# Side-chain replacements in a minibinder against a CheW-like protein

The target was a CheW-like domain-containing protein from Erysipelotrichales.

Target sequence: MSDLLCFHAFENIYGIPVHIVQETFDEQRVTPVPCMHPAFAGLCNYKGIVYPVLSFSRLCNKRMPLKRACMLLLHVDKYQLILRMNDVPFFVYEAKLTKSIPYDGGSEYLKIEMLCQQEDKSIYVLNMKEILDYLAANMLHIPE

Starting binder: NEKELKKLKKKLFKIAKKEYVEFYKKNKEDEDETDDEILKKAINYVGAVIEFFFGEKDILKSL

Folding the sequences together gives this model.
Amino acid sequence: MSDLLCFHAFENIYGIPVHIVQETFDEQRVTPVPCMHPAFAGLCNYKGIVYPVLSFSRLCNKRMPLKRACMLLLHVDKYQLILRMNDVPFFVYEAKLTKSIPYDGGSEYLKIEMLCQQEDKSIYVLNMKEILDYLAANMLHIPE
Amino acid sequence: NEKELKKLKKKLFKIAKKEYVEFYKKNKEDEDETDDEILKKAINYVGAVIEFFFGEKDILKSL
């Protein structure tokens, strides 16, 4: 776990393994959909394929400052989706592992698999597979 | 078993399609959007959602 695609959010730095990132691109139109977990902003037709859009701020149950939006096309296990964030990502190569024990990110859905260090800054590495498995198990909000 | 899973997917598709149609009728992107356009959009989007969660492709062709 040495190469990460990172982004700033809520005074923290988060990262995901570079190998799950297929593309990065500017924000595209998102069509809202009913009956999906609130962390999903909707669907996006990107180059003729419709993907669900997971909002990082919604995943954290927090408001993000307005900044330039960015989208990441991810392939994680059986899932293909778009992760939307409110800041431009940056690469961190050869990040050093400082803690391998899962760390609670303060949200029911925000699964962290490890903590890495780059210079004097901690990077919270997301466990995207565990996040998506958890969301899939709790996805449908069927009205009473 | 595969047969029961397929029945579940069909049932989920029917329920979600109804919900999506109702939602888009209330929230038209264009006042001139026809019922047929809304139905096609709902079918396509429900298909994409089911494909995502089951990790399958072309779910609409198999339903």

All structures and binding effects described here were predicted by computation, not observed in experiments.

## Aromatic positions on both helices

The first mutant combined Y20R, E29Q and K57S. In the starting binder, Tyr20 of helix 1 lay against target Val33 and Pro34, while loop residues Glu29 and Lys57 respectively formed a salt bridge with target Arg29 and grazed target Gln80. The combination was expected to hurt binding. No reliable bound arrangement emerged, and no single replacement could be blamed.

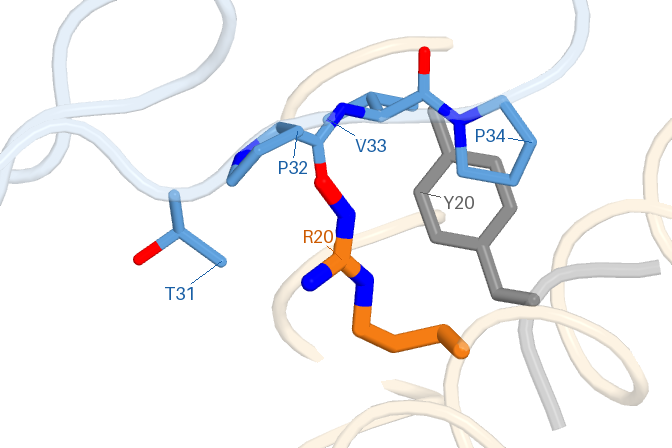
Y20R beside target Thr31, Pro32, Val33 and Pro34, with the old side chain gray, the new one orange and target residues blue. Dashes in these pictures mark polar contacts in a single prediction; a bond that most other predictions lack is treated as absent in the text.

Y20I alone exchanged the ring over target Val33 and Pro34 for a branched aliphatic group. This too was expected to hurt, and the binder could not be placed with confidence. Hydrophobicity alone seemed insufficient here.

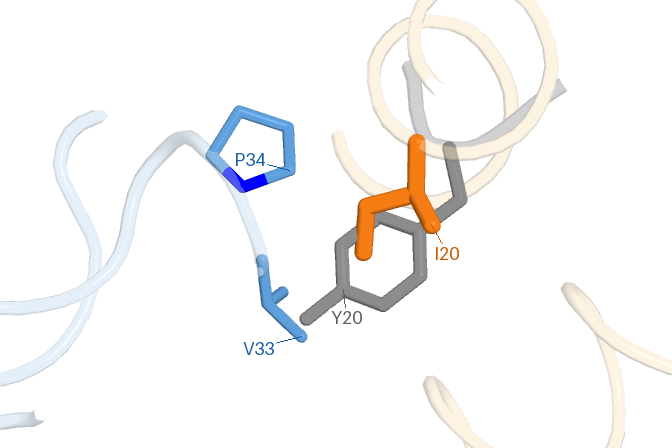
Y20I with target Val33 and Pro34.

Y20M and F23V together removed that tyrosine and Phe23, which covered target Pro32 and Pro34 one helical turn away. The pair was expected to hurt. Its docking was uncertain, perhaps because prolines favor flat aromatic partners and both rings were gone.

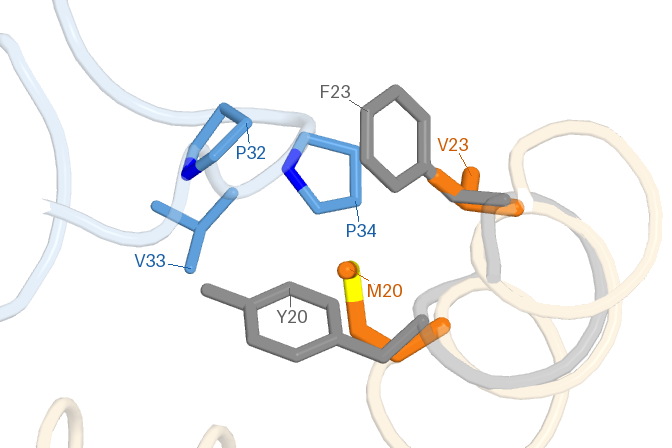
Y20M and F23V, overlaid on the earlier pose, with target Pro32, Val33 and Pro34.

The next mutant carried Y45L, F52V and G55E. On helix 2, Tyr45 contacted target Thr31, Leu43 and Val50, and Phe52 sat among target Phe40, Pro52, Tyr79, Gln80 and Leu81; loop residue Gly55 brushed target Lys78. These replacements were expected to hurt. No dependable complex was obtained, plausibly because the smaller helix 2 side chains buried less surface.

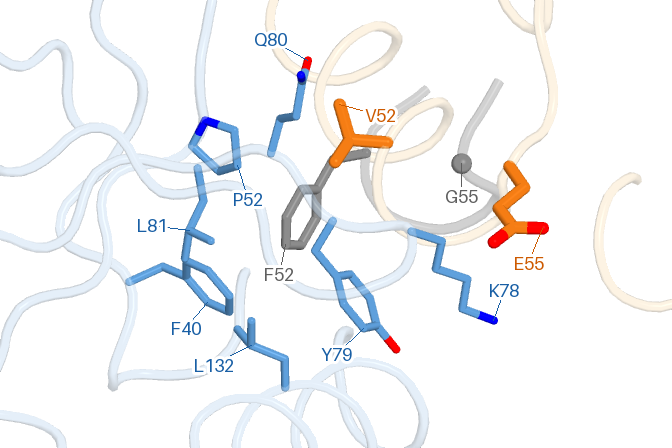
F52V and G55E with target Phe40, Pro52, Lys78, Tyr79 and Leu81.

Y20S, Y45R and F53L altered both of those tyrosines along with Phe53 of helix 2, which touched target Met36, Phe40, Ala136 and Met139 and made a backbone hydrogen bond to target Lys78. Binding was again expected to suffer, leaving the starting design as the incumbent, or best so far. Without a trustworthy pose, contacts could not explain the result.

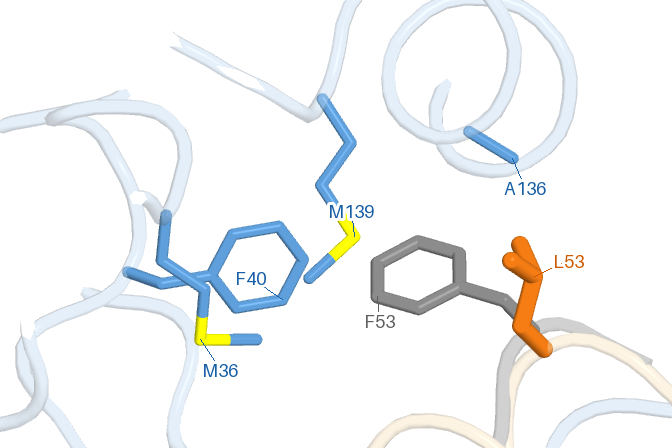
F53L, overlaid on the earlier pose, with target Met36, Phe40, Ala136 and Met139.

A16L and F53V enlarged a helix 1 alanine that had no stable target contact and shortened the phenylalanine beside target Met36 and Met139. This mutant was expected to help greatly and became the incumbent. Leu16 reached target Cys35, Leu140 and Ile142, and Val53 met target Met139 and Leu140. Binder Leu12 also engaged Leu140, while Phe52 traded target Gln80 for Ala136 and Met139. Redistributing bulk probably extended the hydrophobic interface, although neither replacement was tested alone.

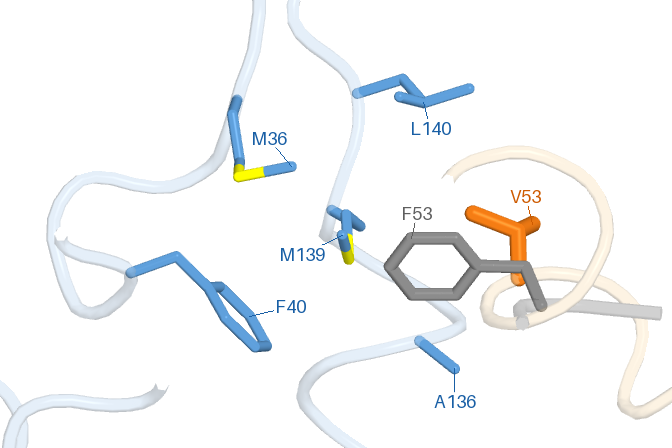
F53V with target Met36, Phe40, Ala136, Met139 and Leu140.

## Helix 1 and the binder loops

E19M and F23V changed Glu19, which rested on target Cys35 and Pro143, and the ring spanning target Pro32 and Pro34. Together they were expected to hurt. Met19 kept both partners, but Val23 reached only Pro34. Binder Tyr24, Val49 and Phe52 also lost contacts with target Pro32, Met36 and Leu81, respectively. Poorer coverage of the prolines was one possible cause.

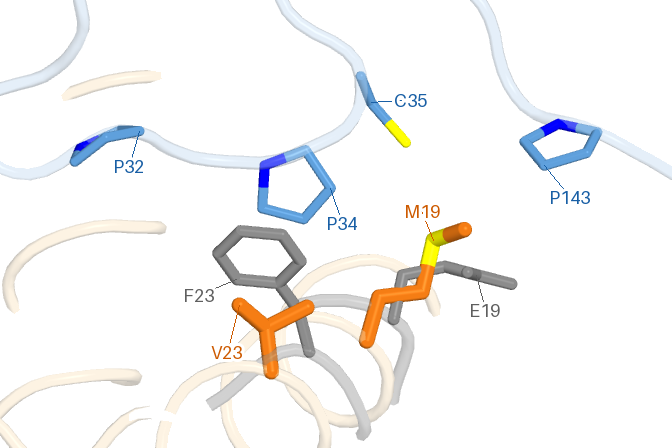
E19M and F23V with target Pro32, Pro34, Cys35 and Pro143.

Y20I was then made in the incumbent, where Tyr20 both covered target Val33 and Pro34 and hydrogen-bonded to the Pro34 backbone. It was expected to hurt severely. Ile20 retained the nonpolar contacts without the hydrogen bond; elsewhere, binder Val49 left target Met36 and Glu29 met target Thr31. The tyrosine's ring and hydroxyl may both have mattered.

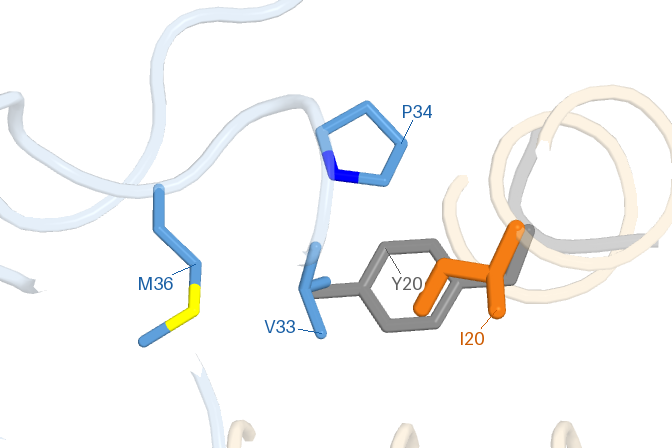
Y20I with target Val33, Pro34 and Met36.

E29Y and G55W put aromatic residues in the loops, where Glu29 had paired with target Arg29 and Gly55 had skimmed target Lys78. The mutant was expected to hurt binding. Tyr29 leaned on and hydrogen-bonded to Arg29, and Trp55 lay against target Lys78 and Tyr79, hydrogen-bonding to the latter. These gains may not have repaid the loss of the salt bridge, glycine's flexibility and binder Phe52's contact with target Leu81.

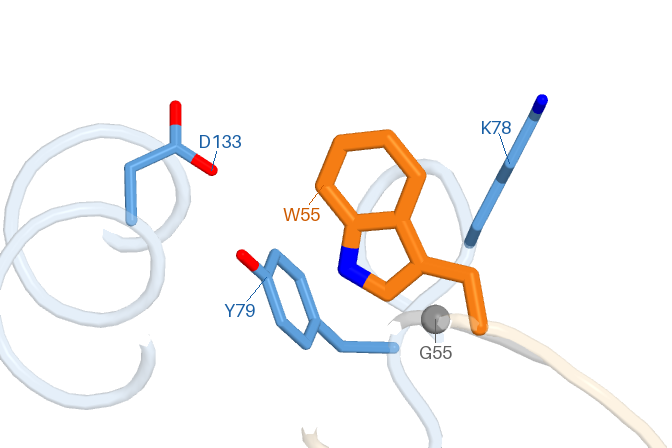
G55W with target Lys78, Tyr79 and Asp133.

F23M replaced the ring on target Pro32 and Pro34 with a flexible chain, a change expected to hurt. Met23 touched both prolines and target Val33, but binder Tyr24 lost its bond to Pro32 and Val49 its contact with target Met36. A rigid, flat side chain probably suited this surface better than methionine or valine.

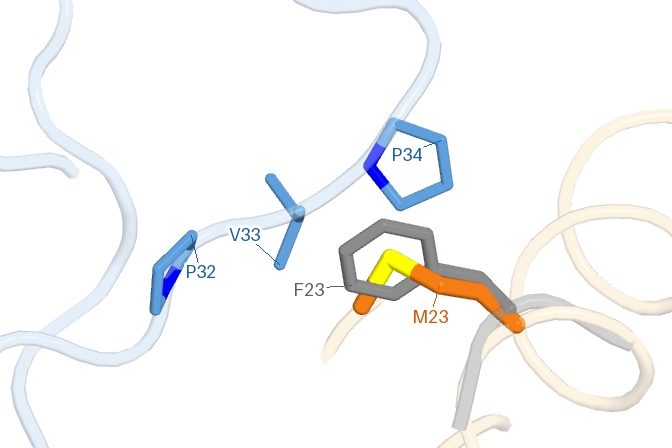
F23M with target Pro32, Val33 and Pro34.

Y24F removed the hydroxyl from Tyr24, which contacted target Thr31 and hydrogen-bonded to the target Pro32 backbone. The replacement was expected to help and was carried forward. Phe24 kept Thr31, and both it and binder Phe23 gained target Val33, although Val49 lost target Met36. Closer nonpolar packing may have outweighed a hydrogen bond that required stripping water from the hydroxyl. Losing that bond and the Met36 contact was therefore unlikely to explain the earlier setbacks by itself.

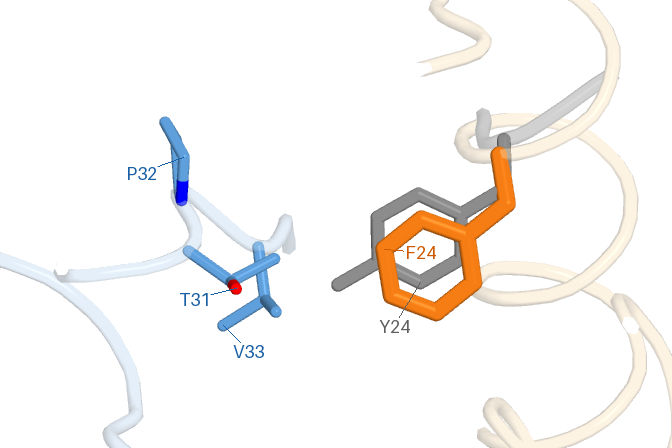
Y24F with target Thr31, Pro32 and Val33.

## Helix 2 and the interface margins

L12F and A48L enlarged Leu12 of helix 1, next to target Leu140, and Ala48 of helix 2, facing target Val50. The pair was expected to hurt considerably. Both kept their partners without gaining any, and binder Phe52 lost target Leu132. Extra bulk at either site may have wedged the surfaces apart.

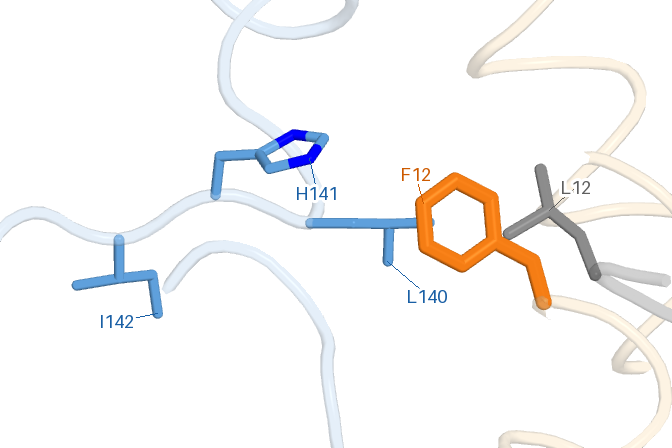
L12F with target Leu140, His141 and Ile142.

N44K lengthened a helix 2 asparagine that only just reached target Val50. Binding was expected to stay about the same, and the incumbent remained. Lys44 lay along Val50 and hydrogen-bonded to the target Gly48 backbone, while binder Glu29 added packing against target Arg29. The cost of ordering a long side chain may have offset these gains.

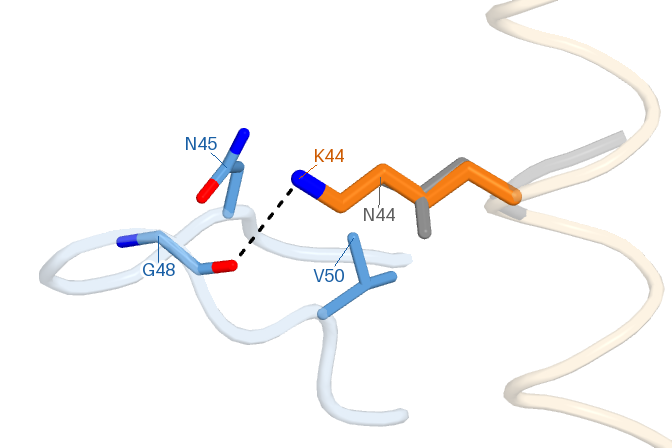
N44K with target Asn45, Gly48 and Val50.

L12Q, N44I and V49K altered residues that touched target Leu140, Val50 (faintly) and Leu43, respectively. The set was expected neither to help nor to hurt and was not retained. Gln12 kept Leu140 and hydrogen-bonded to the target His141 backbone, while Ile44 remained marginal. Lys49 contacted target Met36 and Met139 and hydrogen-bonded to the backbones of target Cys35 and Met139. Other contacts were both gained and lost, so opposing effects may have cancelled.

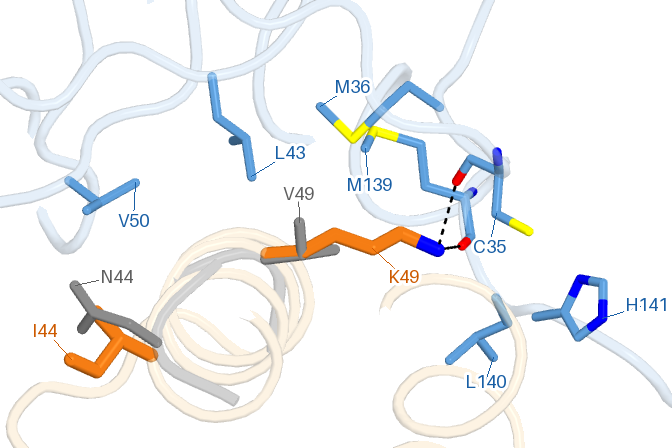
V49K and N44I with target Cys35, Met36, Leu43, Val50 and Met139.

N44R placed arginine where Asn44 had grazed target Val50. No appreciable change was expected, and the incumbent stood. Like lysine, Arg44 rested on Val50 and hydrogen-bonded to the target Gly48 backbone, suggesting that these interactions added little on their own.

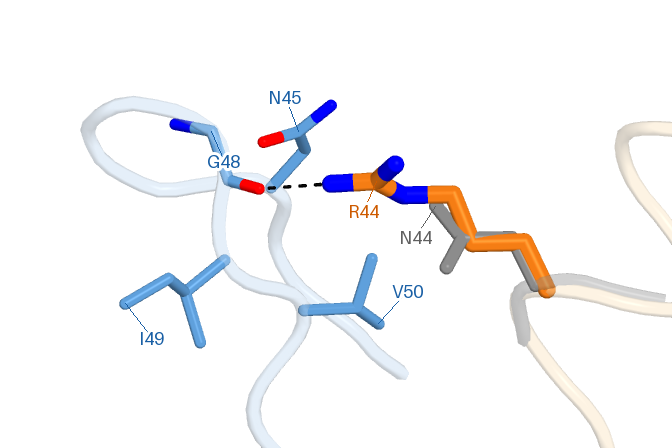
N44R with target Asn45, Gly48, Ile49 and Val50.

F52M replaced the ring enclosed by target Phe40, Pro52, Tyr79, Leu81, Leu132, Ala136 and Met139. The expected effect was roughly neutral, so Phe52 stayed. Met52 kept Pro52, Tyr79, Leu132 and Met139, while binder Leu16 picked up target Ile142 and Val49 regained target Met36. A long, pliable hydrophobic chain apparently filled the pocket adequately.

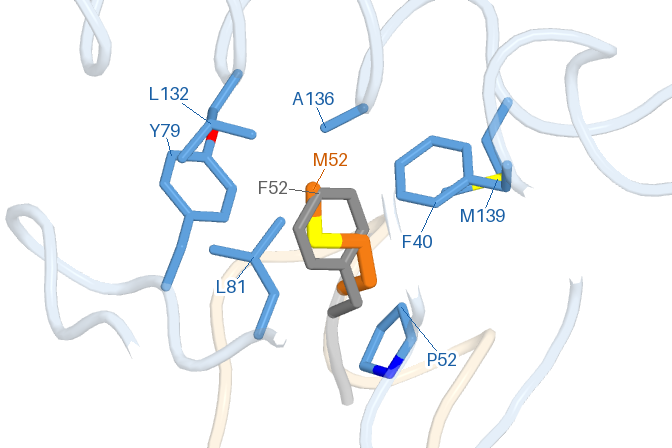
F52M with target Phe40, Pro52, Tyr79, Leu132 and Met139.

E19K, N44K and I50L were made together. Glu19 had contacted target Cys35 and Pro143, Asn44 had brushed target Val50, and Ile50 of helix 2 had no persistent target partner. This mutant was expected to help and became the incumbent. Lys19 kept only Cys35, Lys44 again engaged target Gly48 and Val50, and Leu50 made no lasting contact. Binder Phe23 gained target Thr31 as Phe24 lost target Val33. Because N44K alone was neutral, the benefit presumably involved E19K or I50L, perhaps through charge or internal packing; the contacts did not explain it.

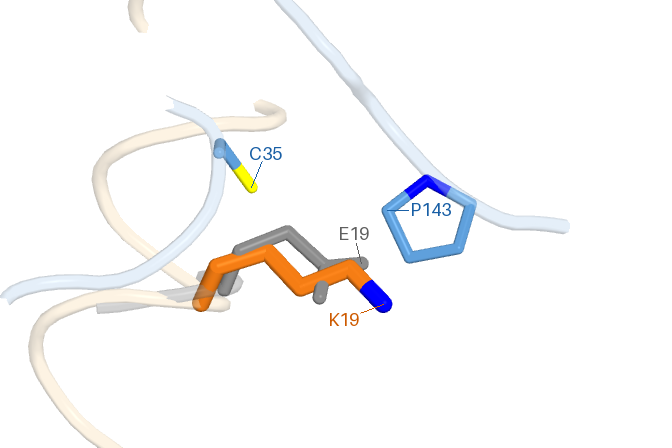
E19K with target Cys35 and Pro143.

## The interface as a whole

The best design carried A16L, E19K, Y24F, N44K, I50L and F53V. It ranked far above the starting binder, with a confidently predicted interface.

Final binder: NEKELKKLKKKLFKILKKKYVEFFKKNKEDEDETDDEILKKAIKYVGAVLEFVFGEKDILKSL

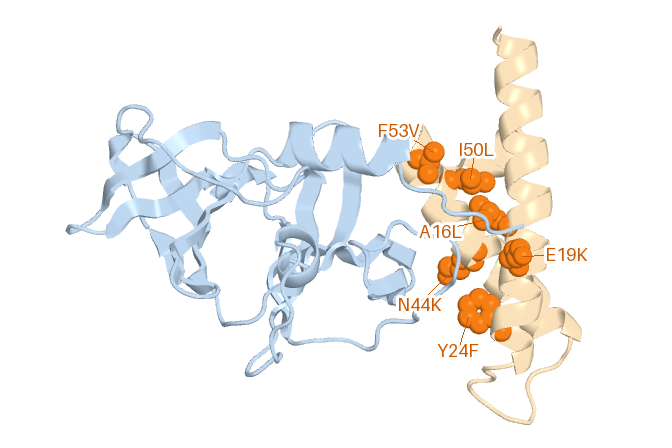
The final complex, with the target pale blue, the binder pale orange and side chains that differ from the start as orange spheres.

The predictions favored a largely hydrophobic face spread across both binder helices. The target stretch from Thr31 to Pro34 was best served by aromatic residues: tyrosine at binder position 20, with its hydrogen bond to the target backbone, and phenylalanine at 23 and 24. Leucine at 16 paired with valine at 53 gave the largest predicted gain, joining binder Leu12 around target Leu140. Position 52 suited a large hydrophobic residue, phenylalanine or methionine, in the pocket lined by target Pro52, Tyr79, Leu132 and Met139. Binder Tyr45 and Ala48 covered target Val50, although neither was varied alone, and position 44 tolerated polar, charged and aliphatic residues.

The predictions disfavored nonaromatic residues at binder positions 20 and 23, joint enlargement of 12 and 48, and paired bulky aromatics at loop positions 29 and 55. Added hydrogen bonds at the margins did not by themselves improve predicted binding.